# Designing a minibinder, mutant by mutant

The target is the Abnormal cell migration protein 18-like fibronectin type I domain-containing protein from Tylenchomorpha.

Target sequence: MESKIKTILTLITLFALIANIYGQGVCVHQGKEYRNGEEWTYRSFIMRCDVHHNYWQTKVVACVSLMGDRIPVGGQKSDRHGLWKCIQDPSGNTRLVQE

Starting binder sequence: QLEDVTEEEFERKIREYEEMREKAPPGGGVLVLAFRVRKKDGSTVLVFVAIPIGSKPPESEEQ

Predicted starting complex, target first:
Amino acid sequence: MESKIKTILTLITLFALIANIYGQGVCVHQGKEYRNGEEWTYRSFIMRCDVHHNYWQTKVVACVSLMGDRIPVGGQKSDRHGLWKCIQDPSGNTRLVQE
Amino acid sequence: QLEDVTEEEFERKIREYEEMREKAPPGGGVLVLAFRVRKKDGSTVLVFVAIPIGSKPPESEEQ
């Protein structure tokens, strides 16, 4: 996880810089462009592109349980696999936890 | 792609990613990881984590 984490961070940083230069008004995730307000699902999370006057960001607005249920950040839902919690901490990290 | 970790290893890895976030320019992507976290009582919980990389810290209000 050590040097691979730094490599991953570098690649994401380069994508962000390129999108900021060429794709004003878009977010870039895995080489695909998204416009302001656009949502997409990546693994267990629903992302949204928020474009502002002088910056853009990709943020998580919900989790997706293994049953495919959308769980808004701060929410939870029970199913046959247990209790799924979608927790966002003050740092902006979002966790989908199965209890 | 689950990574088996103890609670302590989980928290350490999250801190490492948070430190890297401070170095990334704003508007970056989101890193998604999956962990099987072993708690001290011997139970495990499945945790999926989305870490915004290069996201601006909050508190710039758009008012």

All structures and outcomes here are computed, not measured in experiments.

## R21->H + A24->S

Q: Does R21->H + A24->S give the binder better predicted affinity than the running best, at present the starting design?

A: No, predicted affinity is about equal. The binder's helical R21 hydrogen-bonds to target N93 and the S91 backbone, and its loop residue A24 grazes target L9. Neither replacement keeps a lasting contact, so the arginine's bonds seem dispensable here. The starting design stays.

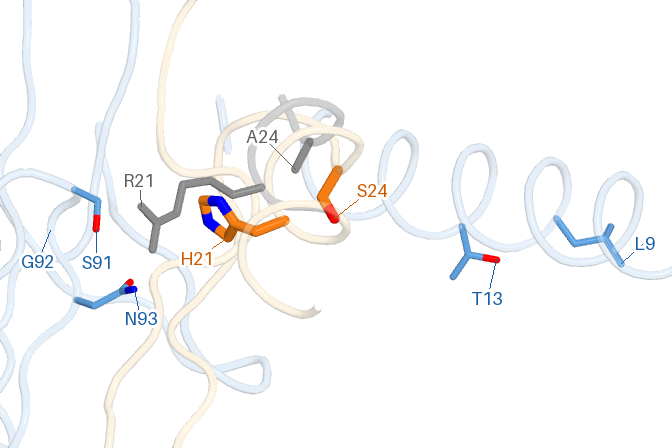
R21->H + A24->S near target L9, S91 and N93, with old side chains in gray, new ones in orange and target residues in blue. Each close-up shows one of several predicted models, with close polar atoms joined by dashes; a bond that most other predictions lack is treated as absent in the text.

## E11->G + E18->I + A50->K

Q: Can E11->G + E18->I + A50->K be regarded as beneficial for predicted engagement of the target?

A: No, it is predicted to be highly detrimental, and no reliable complex emerges. In the binder's helix, E11 lies near target R95 and E18 hydrogen-bonds to target S91 and N93. Binder A50 rests against target F45 while pairing backbones with T94. Lysine may not fit there, but a helix-weakening glycine and the loss of E18's polar group could also contribute.

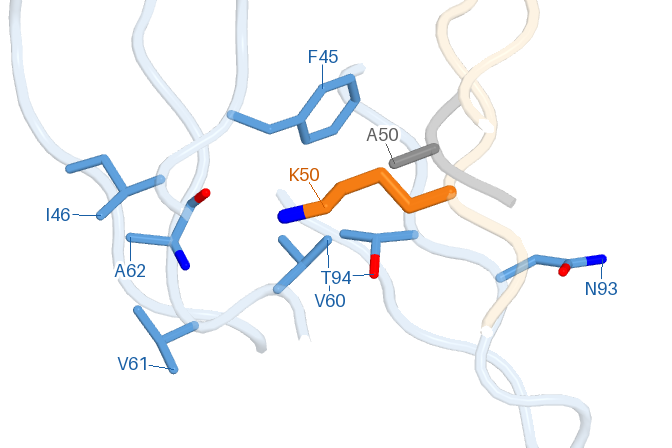
A50->K laid onto the earlier design's pose, near target F45, V60 and T94.

## P58->L

Q: Is P58->L positive, negative or null for predicted affinity?

A: Null, most likely. The binder's loop proline makes no lasting contact, whereas leucine reaches target N54, Y55 and W56. Binder M20 and I53 meanwhile lose touch with target L9 and I12, so gains and losses may cancel.

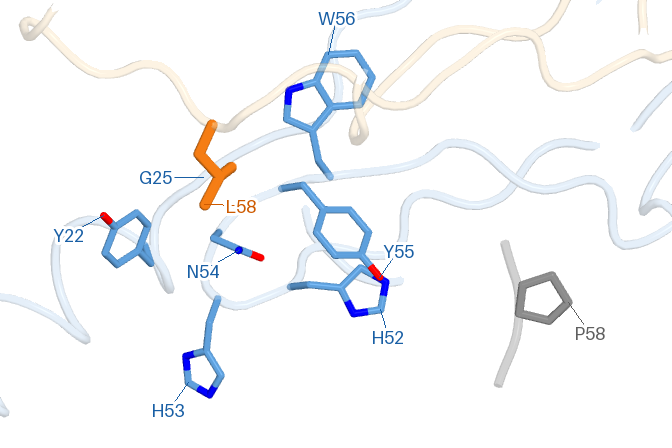
P58->L near target N54, Y55 and W56, with the old binder laid onto the new pose.

## G27->M + F48->Y + A50->T

Q: Does G27->M + F48->Y + A50->T improve on the running best's predicted affinity?

A: No, predicted affinity is far poorer, with no dependable binding arrangement. The binder's loop G27 only brushes target A16 and W56, but its strand residue F48 nestles against target S44, F45 and L96. Adding a hydroxyl there and a branched side chain at nearby position 50 may crowd the paired strands, though no change is tested alone.

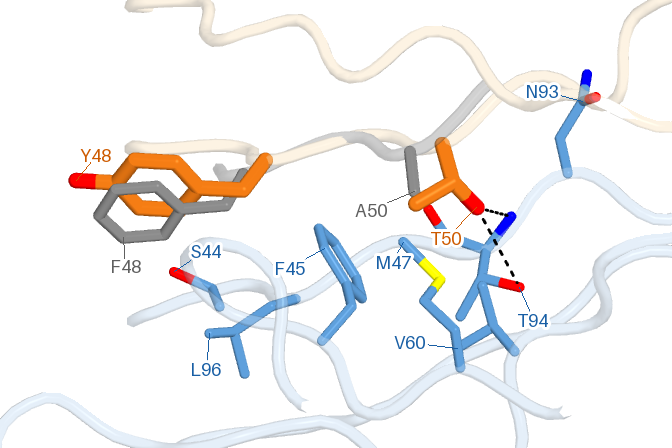
F48->Y + A50->T near target S44, F45, T94 and L96.

## G27->Y + P52->Y + S60->F

Q: Is G27->Y + P52->Y + S60->F expected to benefit engagement of the target?

A: No, it is predicted to be very detrimental. The binder's strand residue P52 sits against target G92. Tyrosine keeps that contact and adds hydrogen bonds to the backbone of target T58 and V60, but the binder moves and gives up target L9 and I12. Binder Y27 and F60 contribute little contact. The added bulk may force a poorer overall fit.

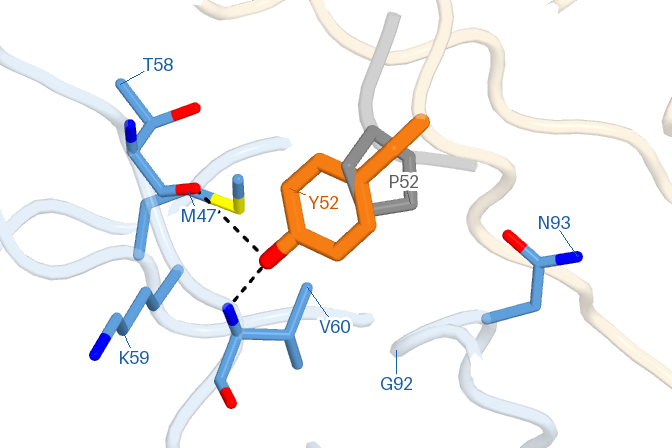
P52->Y near target T58, K59, V60 and G92.

## V32->P

Q: How does V32->P rate for predicted affinity: positive, negative or null?

A: Negative, most likely. The binder's strand residue V32 touches target Y42, R43 and F45, and proline keeps only Y42 and R43. Binder F48 also loses target S44. In this setting, proline's constrained ring may cover the aromatic patch less well.

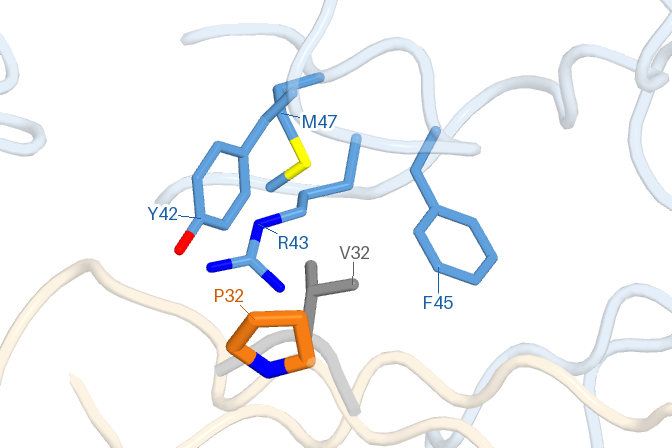
V32->P beside target Y42, R43 and F45.

## E18->K + R21->F + S55->M

Q: Does E18->K + R21->F + S55->M give better predicted affinity than the running best?

A: No, the prediction is about equal. Binder K18 removes a negative charge near target D89, but merely leans on N93 where glutamate made hydrogen bonds. Binder F21 gives up arginine's bonds and finds no regular partner, while M55, in a loop, meets target Q57. Relief of repulsion may offset the lost bonds.

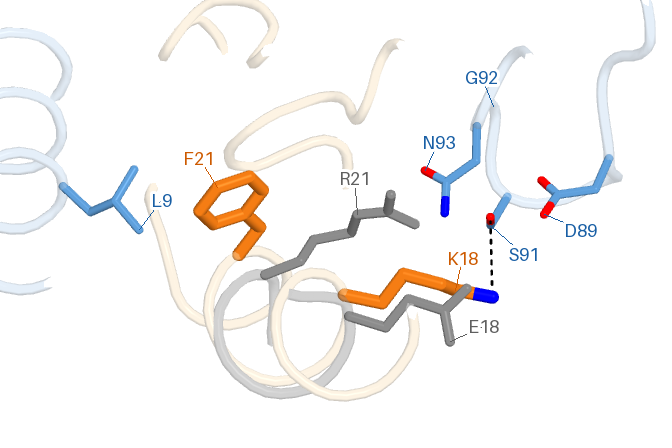
E18->K + R21->F near target D89, S91 and N93.

## K40->P + V45->R + K56->A

Q: Can K40->P + V45->R + K56->A be considered beneficial for modelled engagement?

A: Yes, it is predicted to be beneficial, and this mutant becomes the running best. The binder's strand residue V45 hardly reaches target Q98, whereas the longer arginine lies along V97 and Q98. Next door, binder L46 gains target W84 and further backbone bonding to Q98, and binder E11 forms a salt bridge with target R95. The binder's loop residues P40 and A56 make no lasting contact. Arginine is a plausible contributor, but is not tested alone.

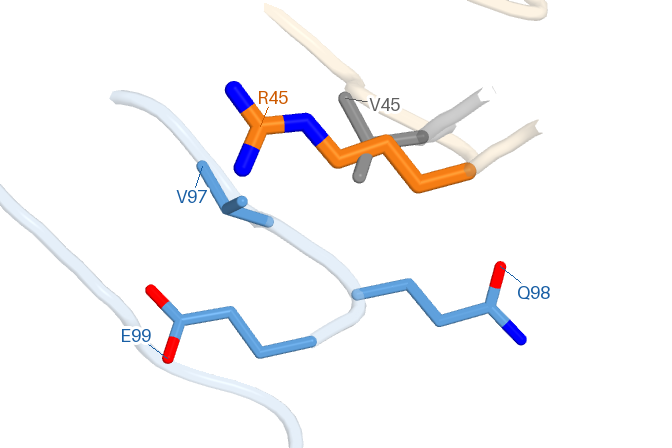
V45->R beside target V97, Q98 and E99.

## E18->N + V32->P

Q: Is E18->N + V32->P positive, negative or null for computed affinity?

A: Positive, most likely, and both changes carry forward. Neutral binder N18 hydrogen-bonds to target S91 and N93 without glutamate's like charge near D89. Binder P32 again keeps target Y42 and R43 but loses F45, along with a backbone bond to R43. Since proline alone fared worse earlier, asparagine may supply the gain, although the background has also changed.

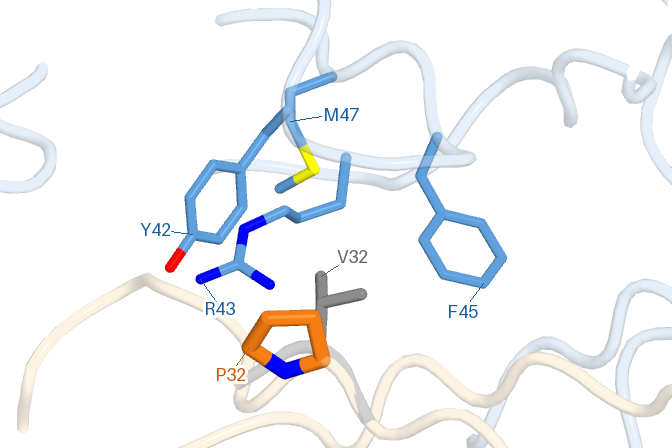
V32->P near target Y42, R43, F45 and M47.

## F48->Y + V49->K + A50->V

Q: Does F48->Y + V49->K + A50->V raise predicted affinity above that of the running best?

A: No, it is predicted to be far poorer, and the binder finds no convincing placement. These changes span the middle of its pairing strand. Binder F48 now touches target W84 as well, V49 lies against target R95, and A50 against target F45. Lysine could repel R95, while the larger residues on either side could pry the strands apart.

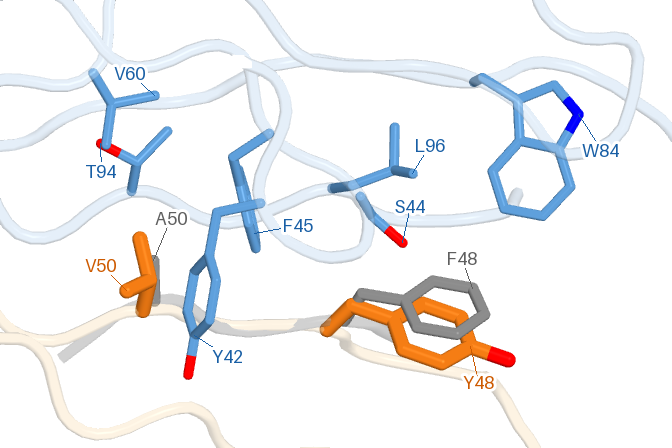
F48->Y + A50->V near target F45, W84, T94 and L96.

## V30->F + F48->I + P52->L

Q: Can V30->F + F48->I + P52->L be regarded as beneficial for predicted engagement?

A: No, it is predicted to be strongly detrimental. All three positions lie in binder strands. F30 keeps valine's contact with target M47 but trades Y42 for T58, K59 and V60. Binder I48 holds target F45 and L96 but loses the S44 and W84 contacts of the aromatic ring. Binder L52 stays against target G92, swapping proline's packing against N93 for a backbone hydrogen bond. An underfilled site at position 48 could explain the drop, as could the extra bulk at 30 and 52.

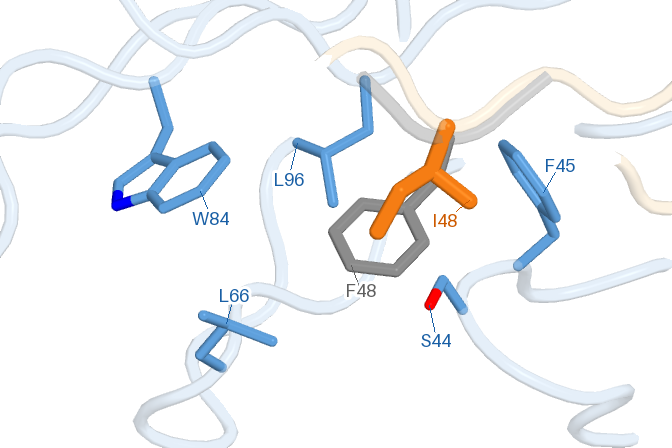
F48->I near target S44, F45, W84 and L96.

## P58->L

Q: On the present running best, does P58->L rate as positive, negative or null for predicted affinity?

A: Null, most likely, as before. The binder's loop proline has no regular partner, and leucine adds only a contact with target Y55. A greasy side chain this far from the paired strands seems to count for little.

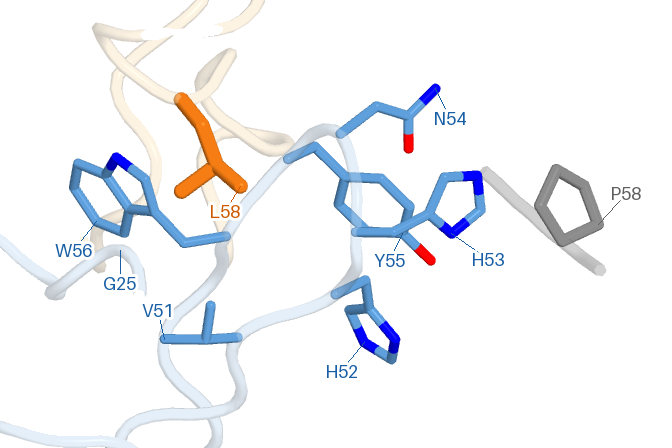
P58->L near target Y55, with the old binder laid onto the new pose.

## G28->D + A50->K

Q: Does G28->D + A50->K give better predicted affinity than the running best?

A: No, predicted affinity is far poorer, and no trustworthy complex forms. The binder's strand residue G28 hydrogen-bonds through its backbone to target T58, an approach that aspartate might obstruct. Lysine again replaces the small binder A50 against target F45. Every mutant that enlarges position 50 has lost a reliable placement, which suggests a tight space, though each carries other changes too.

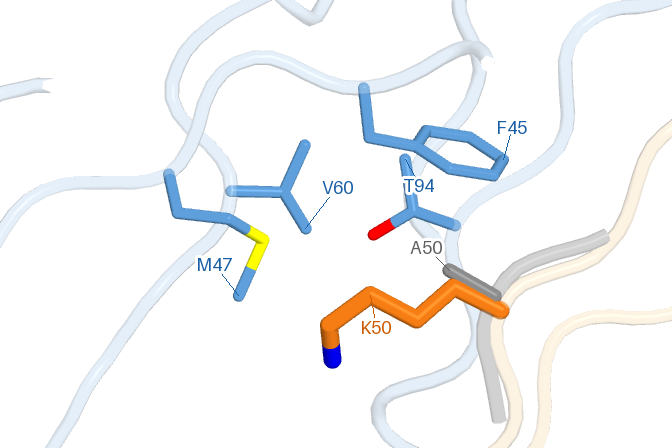
A50->K near target F45, M47, V60 and T94.

## R21->F

Q: Is R21->F expected to be beneficial for engagement of the target?

A: Yes, it is predicted to be beneficial, and this mutant becomes the running best. Binder F21 gives up arginine's hydrogen bonds to target S91 and N93 and settles against L9, in a target helix. The binder shifts, and its G28, F48 and I51 lose target T58, F45 and N93 respectively. The hydrophobic contact appears to outweigh these losses. In the earlier mutant containing F21, the ring found no such partner, so the benefit probably depends on the surrounding sequence.

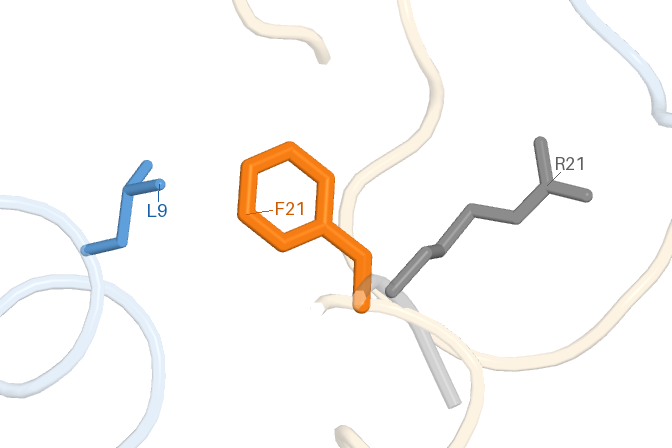
R21->F beside target L9, with the old binder laid onto the new pose.

## G29->Q + S60->A

Q: Is G29->Q + S60->A positive, negative or null for modelled affinity?

A: Null, most likely. The binder's strand residue G29 only skims target H29 and T58, whereas glutamine rests on H29 and hydrogen-bonds to the V28 backbone. Binder A60, in a loop, just brushes target N54 and Y55, where serine had no lasting contact. The contacts do not explain why these additions bring no gain.

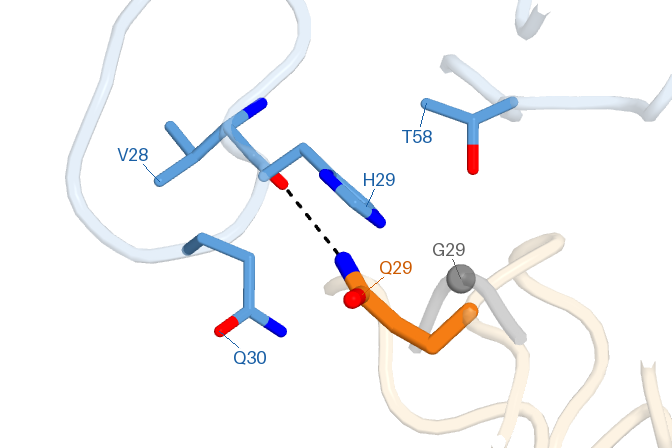
G29->Q near target V28, H29, Q30 and T58.

## F21->R + S60->A + E61->A

Q: Does F21->R + S60->A + E61->A improve predicted affinity over the running best?

A: No, predicted affinity is poorer. Binder R21 recovers its hydrogen bonds to target S91 and N93 but leaves L9, and the binder moves again. Its loop positions 60 and 61 have no lasting contact before or after. The reversal at position 21 is the likeliest cause, in keeping with the gain from phenylalanine alone.

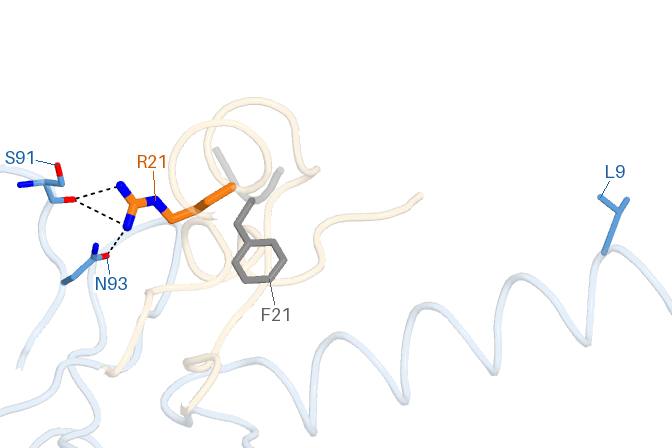
F21->R near target L9, S91 and N93.

## F21->R + G29->Q + P58->L

Q: Can F21->R + G29->Q + P58->L be considered beneficial for predicted engagement?

A: No, it is predicted to be detrimental. Binder R21 once more exchanges target L9 for bonds to S91 and N93. Binder Q29 lies on target H29 and bonds to the V28 and Q30 backbone, while binder L58 loses proline's light touch on target Y55. The binder shifts, and its V30 leaves target Y42. Since the changes at 29 and 58 appeared earlier in neutral mutants, losing phenylalanine is again the probable reason.

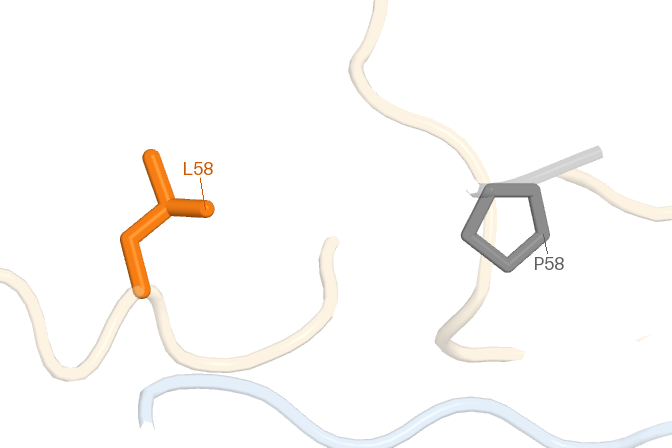
P58->L with the old binder laid onto the new pose, where no target residue is close enough to be drawn.

## What the predictions favor

The overall best carries E18->N + R21->F + V32->P + K40->P + V45->R + K56->A. It is predicted to bind far better than the starting design, and its interface is modelled with confidence.

Final binder sequence: QLEDVTEEEFERKIREYNEMFEKAPPGGGVLPLAFRVRKPDGSTRLVFVAIPIGSAPPESEEQ

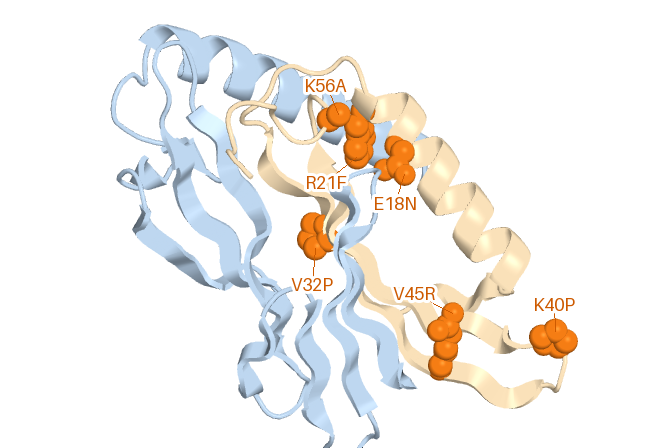
The whole final complex, with the target in pale blue, the binder in pale orange and side chains that differ from the start as orange spheres.

The predictions favor a binder strand whose L46, F48 and A50 pair backbones with target Q98, L96 and T94. Along it, they favor phenylalanine at 48 against target W84 and L96, a small alanine at 50 against F45, and proline at 52 beside G92 and N93. Binder V47 and the long R45 cover target V97. On the adjacent strand, compact V30 and P32 meet the target's Y42 patch, although proline helps only in company, if at all.

In the binder's helix, the models favor neutral, polar N18 beside target N93 and aromatic F21 against L9. Binder F10, E11 and V49 surround target R95, with the glutamate supplying the opposite charge.

The predictions argue against enlarging positions 50 and 52, replacing F48, or placing like charges near target D89 and R95, though this evidence comes from combined changes. Extra contacts from binder positions 29 and 58 bring no predicted gain.